The binder covers a largely helical face of a helix-turn-helix DNA binding domain protein from unclassified Caudoviricetes. Acidic side chains run along the helices of this face and through a connecting loop, with basic and aromatic residues among them.

Target sequence: MAKHTIRGFQEDKALLLVETIAKKTGDRIDAGRVHYLMMKHGIVSDITYWRRVEDVLSDLGYDYDEILEVAQ

The binder is an antibody Fv. Its residues carry the prefix HC (heavy chain) or LC (light chain), and unprefixed residues belong to the target. Numbering is sequential along each chain.

Starting design: VH: QVQLVESGGGVVQPGRSLRLSCAASGFTFSENHMHWVRQAPGKGLEWVAVIRRHVGSTYSVDSVKGRFTISRDNSKNTLFLQMNSLRAEDTAVYYCAKQIKAIRGAHAMDVWGQGTTVTVSS VL: QSVLTQPPSVSAAPGQKVTISCSGSSSIDGYASFSWYQQLPGTAPKLLIYDNNKRLSGIPDRFSGSKSGTSTTLGITGLQTGDEADYYCGTWDINRSQMVFGGGTKLTVL

Predicted complex (target, then binder):
Amino acid sequence: MAKHTIRGFQEDKALLLVETIAKKTGDRIDAGRVHYLMMKHGIVSDITYWRRVEDVLSDLGYDYDEILEVAQ
Amino acid sequence: QVQLVESGGGVVQPGRSLRLSCAASGFTFSENHMHWVRQAPGKGLEWVAVIRRHVGSTYSVDSVKGRFTISRDNSKNTLFLQMNSLRAEDTAVYYCAKQIKAIRGAHAMDVWGQGTTVTVSS
Amino acid sequence: QSVLTQPPSVSAAPGQKVTISCSGSSSIDGYASFSWYQQLPGTAPKLLIYDNNKRLSGIPDRFSGSKSGTSTTLGITGLQTGDEADYYCGTWDINRSQMVFGGGTKLTVL
Repeated sequence: MAKHTIRGFQEDKALLLVETIAKKTGDRIDAGRVHYLMMKHGIVSDITYWRRVEDVLSDLGYDYDEILEVAQ
Repeated sequence: QVQLVESGGGVVQPGRSLRLSCAASGFTFSENHMHWVRQAPGKGLEWVAVIRRHVGSTYSVDSVKGRFTISRDNSKNTLFLQMNSLRAEDTAVYYCAKQIKAIRGAHAMDVWGQGTTVTVSS
Repeated sequence: QSVLTQPPSVSAAPGQKVTISCSGSSSIDGYASFSWYQQLPGTAPKLLIYDNNKRLSGIPDRFSGSKSGTSTTLGITGLQTGDEADYYCGTWDINRSQMVFGGGTKLTVL
């Protein structure tokens, strides 16, 4: 049975996003909530993550540029 | 100076269509989420729709789904609301609003236009 | 019932303090971020408070916001006659992917 599944991908990306939010804001968002939002927005691969992660952040009330963009 | 100016309101009969425009200036329009909010005479604010920055996702209130379409032309710094199958309950002042750029609370609308009036009457 | 419930009106004398409540229904996510808007008679709404308690630049510090659970409160101290307006709370409803506003509160300064 392959370990790399859509759910596994979503869970891994959700944990990374939760950690990024925590680093930037100190907020501890439930990873299950982020996973749900990834499902809601059809995030199933790196390509769809790149396209739709802003929708997940916006649902949570975060600005994409401030959370994911490193200040230059 | 950040500025939003709505146009395209008017008096129309039920079942007809109108297209609202919102001209934006003083900020990088393509990098900002944009909203429509309406207010019926003597009533409170009702959110209508959002289009995310660039040509992103759109969302709208249930009462207008299938009838109203929010869109944008980033080359002309213009937001649109296509309103089809208009009903009497769509009568309102329609405001264009810019979503704030902030690390948190990003749904707040920090700049509003003056509004354009839509009247649907038979 | 409304997702966000506000009292229809409040009043107080000049120089006093008033609070305006905004109660979220059970559908409001615990991560909800609230905003407050002022609408002076005959004008467009103006953002006062975002992210529960942050004042927009240029808003006097006599305006304040707070959050408790799924509810938010706007506080106004040193009331002035120019504060007479309608006040709206707002938040993003995550499950419905919609902004929602409270019904509004008319503040009368007597």

All structures and outcomes here are computed, so each verdict rests on prediction and none on an assay. Every mutant is made from, and compared with, the baseline, meaning the best design so far.

## HC Ile103Tyr with LC Tyr31Ile

The mutant carrying HC Ile103Tyr and LC Tyr31Ile is predicted to bind less strongly than the baseline. In CDR-H3, HC Ile103 rests against Thr25, Glu66 and Ile67 and shares a backbone hydrogen bond with Asp63. Tyrosine keeps only Thr25 and bonds to the Lys24 backbone. In CDR-L1, the new isoleucine trades Ile29 and Asp30 for Leu60. Either edit could be responsible, and neither is kept.

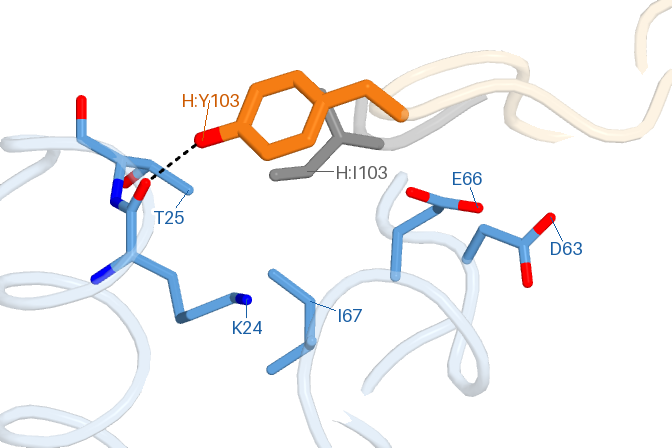
HC Ile103Tyr, with the old side chain gray, the new one orange, and target Lys24, Thr25, Asp63, Glu66 and Ile67 blue. The close-ups each come from a single predicted structure, whose polar contacts are dashed; the text follows the consensus of the predictions, so the two can differ.

## HC Val55Tyr

With HC Val55Tyr, predicted affinity improves. Valine at this CDR-H2 position makes no lasting contact, whereas tyrosine lies against Trp50 and Arg51. Aromatic rings suit both tryptophan and arginine, which probably explains the gain. Neighbouring HC His54 also engages Glu54 and Tyr64, while HC Arg53 lets go of Glu54. This mutant becomes the baseline.

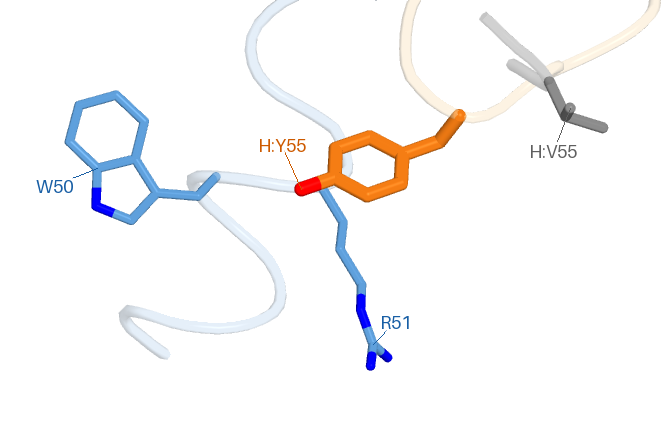
HC Val55Tyr beside target Trp50 and Arg51, with the old binder laid onto the new pose.

## LC Ile94Leu

LC Ile94Leu is expected to leave the strength of the complex about unchanged. Either isomer at this CDR-L3 position touches Asp59, and the hydrogen bond to Lys40 comes from the backbone they share. An added bond from LC Asn95 to Tyr36 brings no evident benefit, and isoleucine stays.

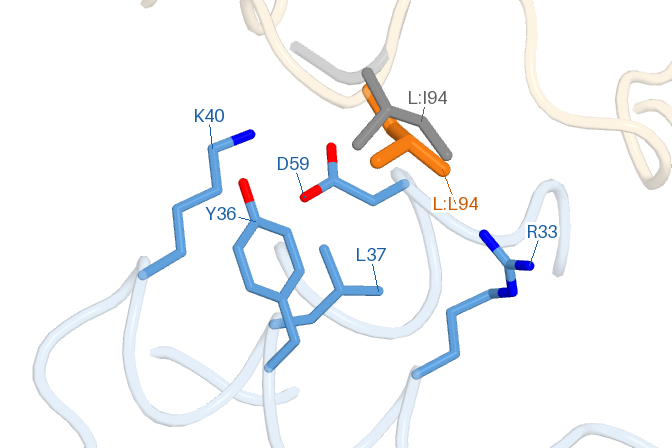
LC Ile94Leu with target Arg33, Tyr36, Leu37, Lys40 and Asp59.

## HC Ile103Leu

The HC Ile103Leu mutant is predicted to bind about as strongly as the baseline. Leucine still meets Thr25 and Glu66, although it loses Ile67 and the backbone bond to Asp63. An aliphatic side chain of this size appears sufficient, even with different branching. The edit is not carried forward.

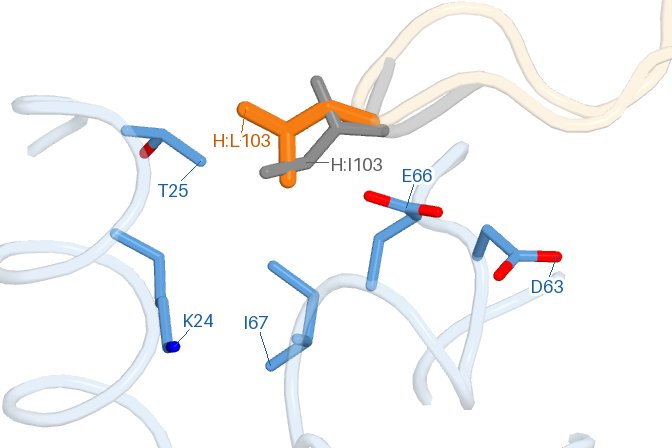
HC Ile103Leu with target Lys24, Thr25, Asp63, Glu66 and Ile67.

## HC Tyr55Ile

With HC Tyr55Ile, computed affinity worsens. The contacts with Trp50 and Arg51 disappear, as do those from HC His54 to Glu54 and Tyr64. Isoleucine thus behaves like the earlier valine, suggesting that hydrophobicity cannot replace the reach and flat face of a ring. Tyrosine stays.

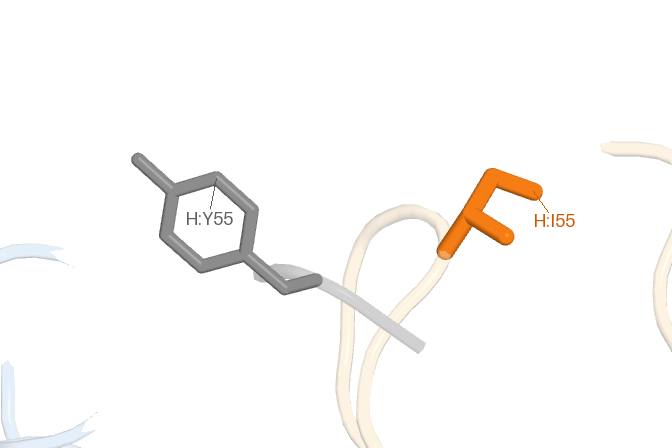
HC Tyr55Ile, with the old binder laid onto the new pose and no target residue near enough to draw.

## HC Lys101Tyr

HC Lys101Tyr is expected to weaken the complex. This CDR-H3 lysine forms salt bridges with Asp63 and Asp65, while tyrosine merely leans on Asp63. Losing the positive charge between these carboxylates is the likely cost, and a new bridge from HC Arg53 to Asp63 does not make up for it. Lysine is retained.

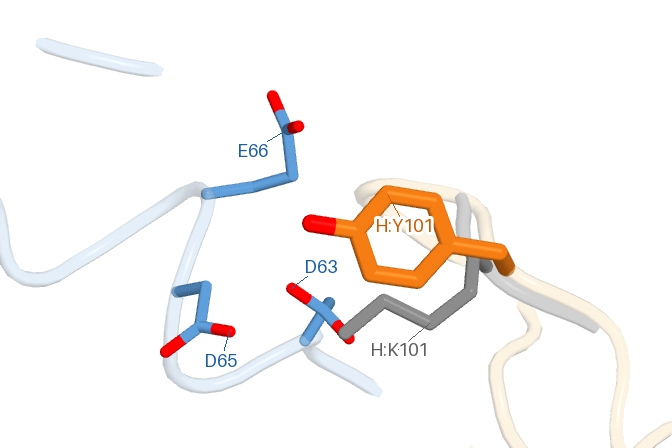
HC Lys101Tyr with target Asp63, Asp65 and Glu66.

## HC Arg104Asn

The HC Arg104Asn mutant is modelled as binding less strongly than the baseline. The CDR-H3 arginine lies along Tyr62 and Asp27 and forms a salt bridge with the latter. Asparagine still touches Tyr62 but offers Asp27 only a neutral hydrogen bond, probably a poor substitute for charge pairing. The edit is dropped.

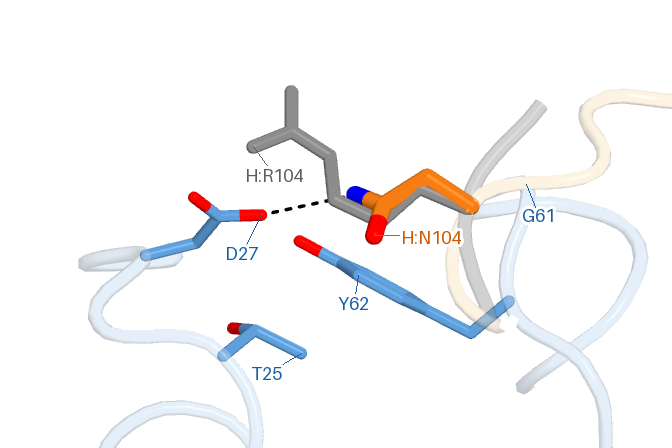
HC Arg104Asn with target Thr25, Asp27, Gly61 and Tyr62.

## HC Ser57Thr

With HC Ser57Thr, predicted affinity is about maintained. The CDR-H2 serine hydrogen-bonds to Asp55, which threonine only grazes. Elsewhere, HC His54 gains a bond to Glu54 and LC Trp92 loses its packing against Asp59. These shifts may be minor or may offset one another. Serine stays.

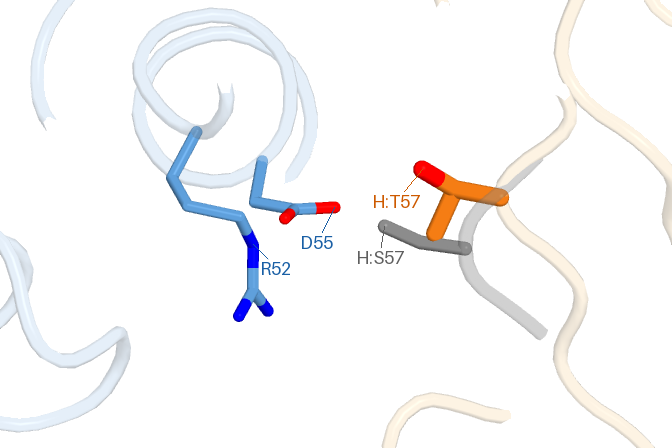
HC Ser57Thr with target Arg52 and Asp55.

## HC His54Arg

HC His54Arg is expected to leave the complex about as stable as before. Arginine preserves the backbone bond to Glu54 and the contact with Tyr64, exchanging packing against Glu54 for a salt bridge with Asp65. The bridge may add little because HC Lys101 already pairs with that carboxylate. Histidine is retained.

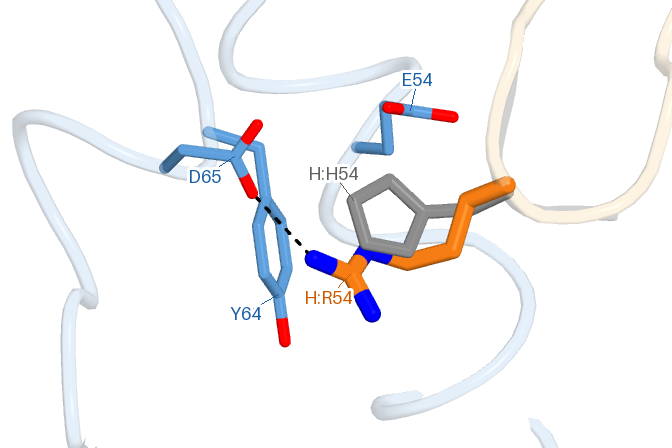
HC His54Arg with target Glu54, Tyr64 and Asp65.

## HC Tyr55Phe

The HC Tyr55Phe mutant is predicted to bind about as well as the baseline. Phenylalanine sits against Trp50 and Arg51 as tyrosine does. Taken with valine and isoleucine, this points to the ring as the useful feature and the hydroxyl as dispensable. The baseline keeps tyrosine.

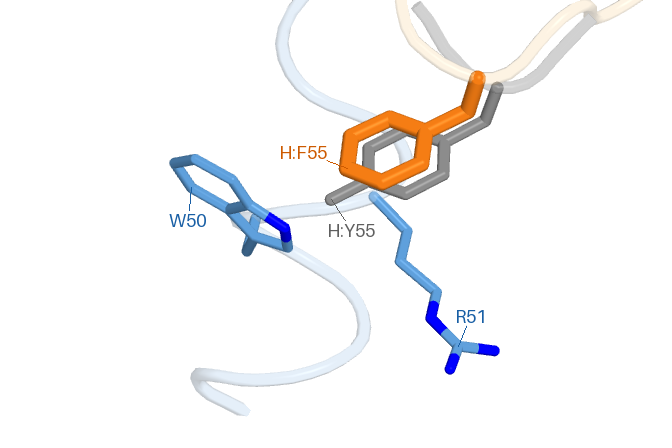
HC Tyr55Phe with target Trp50 and Arg51.

## HC His54Leu

With HC His54Leu, computed affinity holds roughly steady. Leucine reproduces histidine's packing against Glu54 and Tyr64 and its backbone bond to Glu54. Histidine, arginine and leucine fare alike, perhaps because all supply that bond and enough bulk to reach Tyr64. The edit is not adopted.

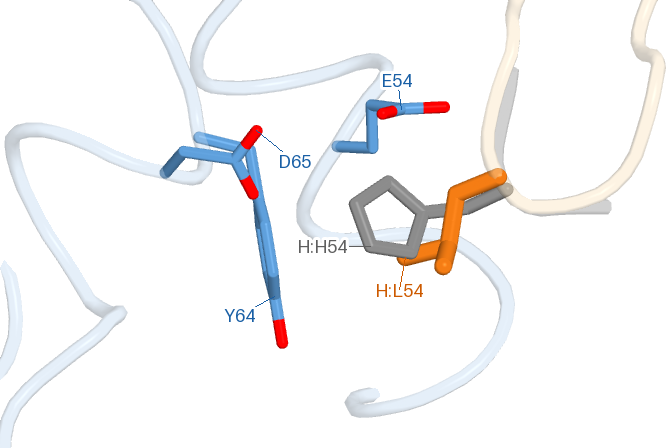
HC His54Leu with target Glu54, Tyr64 and Asp65.

## HC Lys101Ala

HC Lys101Ala is expected to weaken the complex greatly. Alanine has neither the charge nor the length to bridge Asp63 and Asp65. The mutant cannot be placed reliably on the target, so its contacts are unknown. Tyrosine's milder penalty suggests that bulk recovers part of what lysine provides. Lysine stays.

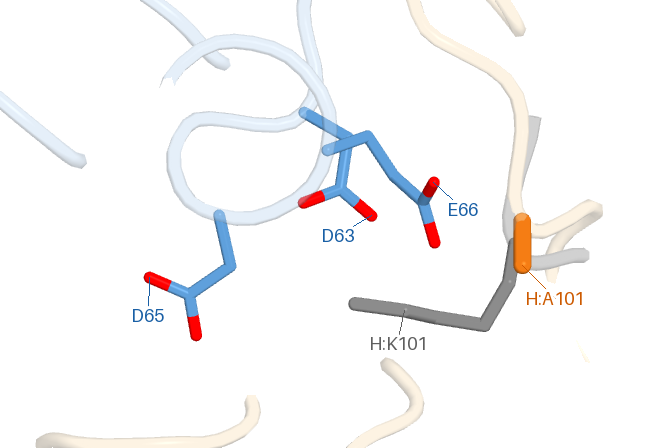
HC Lys101Ala with target Asp63, Asp65 and Glu66.

## HC Ile103Ala with HC Gly105Ser

The mutant combining HC Ile103Ala and HC Gly105Ser is predicted to bind less strongly than the baseline. The positions keep their backbone bonds, to Asp63 and Gly61 respectively, but alanine gives up Thr25, Glu66 and Ile67, and HC Lys101 loses its bridge to Asp63. Lost packing is a plausible cause, though the edits are not tested separately. Both are dropped.

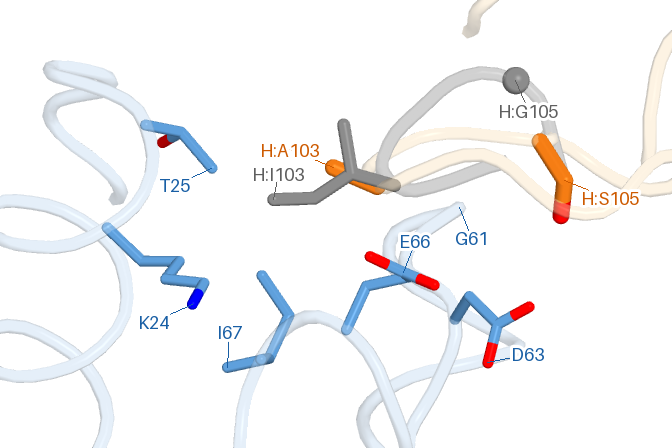
HC Ile103Ala and HC Gly105Ser with target Lys24, Thr25, Gly61, Asp63, Glu66 and Ile67.

## LC Ser97Arg

With LC Ser97Arg, predicted affinity falls. The CDR-L3 serine hydrogen-bonds to Lys40. Arginine bonds to that residue's backbone and presses against Lys40 and His41, but it also brings positive charge close to target Arg52. Repulsion in this basic patch probably outweighs the added contact, and serine is retained.

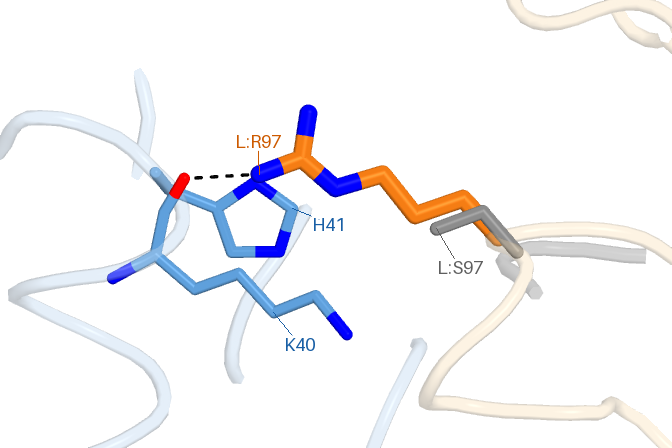
LC Ser97Arg with target Lys40 and His41.

## HC Glu31Lys

HC Glu31Lys is expected to strengthen the complex. In the baseline this CDR-H1 glutamate has no persistent partner, and lysine only brushes Asp65, so direct contact explains little. Reversing the charge may favor the approach to the acidic patch, where HC Lys101 now adds packing against Asp63 and Asp65. This mutant becomes the baseline.

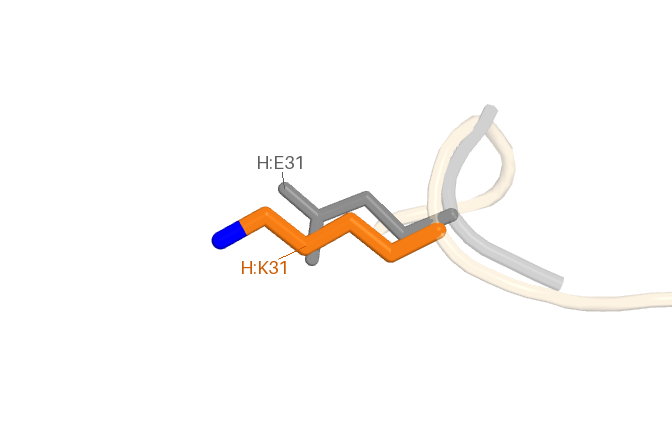
HC Glu31Lys, with no target residue near enough to draw.

## HC Arg104Tyr

The HC Arg104Tyr mutant is predicted to bind far less strongly than the baseline. Arginine here pairs with Asp27, rests on Tyr62 and bonds to the Thr25 backbone. No trustworthy bound structure emerges for tyrosine. Like asparagine it lacks the charge, and its rigid ring may also be harder to accommodate. Arginine stays.

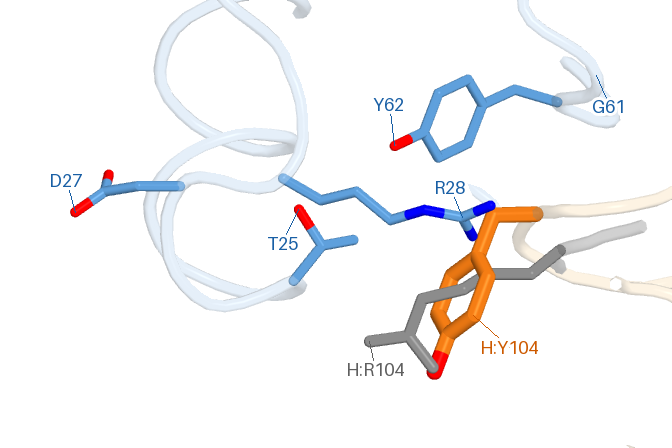
HC Arg104Tyr with target Thr25, Asp27, Arg28, Gly61 and Tyr62.

## HC Tyr59Asp with LC Ser97Gly

With HC Tyr59Asp and LC Ser97Gly together, modelled affinity is about maintained. Aspartate loses the CDR-H2 tyrosine's hydrogen bonds to target Arg52 and Asp55, and glycine loses serine's bond to Lys40. New contacts elsewhere, including LC Tyr31 against Arg33, may compensate, but the contacts do not clearly explain this tolerance. Neither edit is kept.

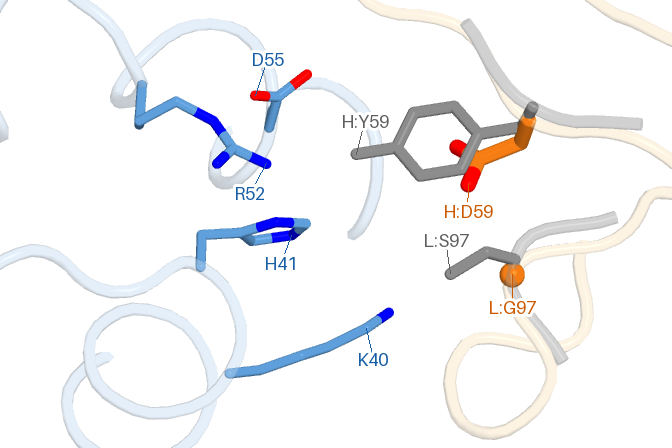
HC Tyr59Asp and LC Ser97Gly with target Lys40, His41, Arg52 and Asp55.

## HC Arg53Ser with HC Gly105Thr

HC Arg53Ser and HC Gly105Thr together are expected to strengthen the complex. In CDR-H2, serine replaces a salt bridge to Asp65 with a hydrogen bond to Glu54. In CDR-H3, threonine keeps the backbone bond to Gly61 and adds packing against Asp63, although HC Ala106 loses its own bond to Gly61. Small hydroxyl side chains may fit this acidic surface well, but neither edit can be credited alone. Both are carried forward.

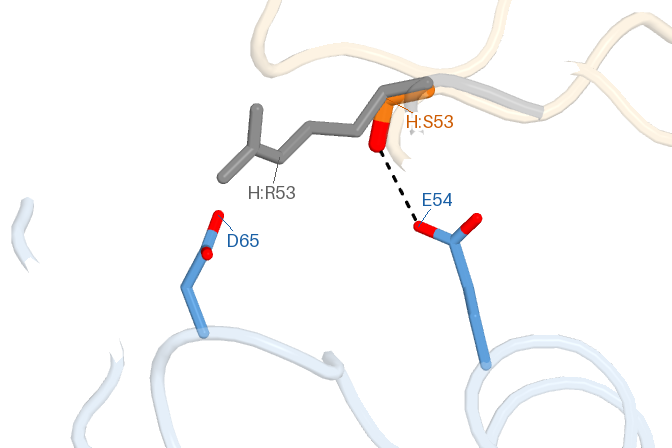
HC Arg53Ser with target Glu54 and Asp65.

## What the predictions favor

The best design overall carries HC Glu31Lys, HC Arg53Ser, HC Val55Tyr and HC Gly105Thr, and its predicted binding is far stronger than that of the start.

Final design: VH: QVQLVESGGGVVQPGRSLRLSCAASGFTFSKNHMHWVRQAPGKGLEWVAVIRSHYGSTYSVDSVKGRFTISRDNSKNTLFLQMNSLRAEDTAVYYCAKQIKAIRTAHAMDVWGQGTTVTVSS VL: QSVLTQPPSVSAAPGQKVTISCSGSSSIDGYASFSWYQQLPGTAPKLLIYDNNKRLSGIPDRFSGSKSGTSTTLGITGLQTGDEADYYCGTWDINRSQMVFGGGTKLTVL

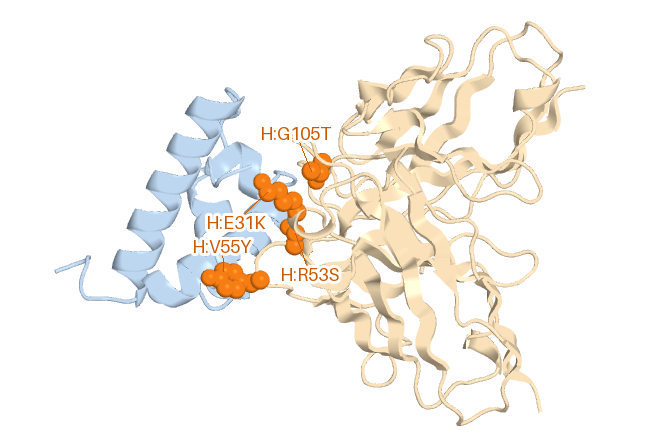
The whole final complex, with the target pale blue, the binder pale orange and the side chains that differ from the start as orange spheres.

Above all, the predictions favor long, positive side chains in CDR-H3 facing the target's carboxylates: HC Lys101 against Asp63 and Asp65, and HC Arg104 against Asp27. Every neutral replacement tried at these positions lowers predicted affinity. Between them, HC 103 accepts isoleucine or leucine against Thr25 and Glu66. Alanine and tyrosine there fare worse, though each is seen only alongside another edit.

In CDR-H2, the predictions favor an aromatic ring at HC 55, either tyrosine or phenylalanine, to cover Trp50 and Arg51. They also prefer serine at HC 53 together with threonine at HC 105, and lysine over glutamate at HC 31 on the edge of the acidic patch. HC 54 tolerates varied side chains, and HC 57 and LC 94 accept conservative edits.

The choices to avoid, on these predictions, are removing the CDR-H3 charges, placing a branched aliphatic residue at HC 55, and adding positive charge without regard to its neighbours. LC 97 faces a basic patch around target Lys40 and Arg52, where a small neutral residue is favored over arginine.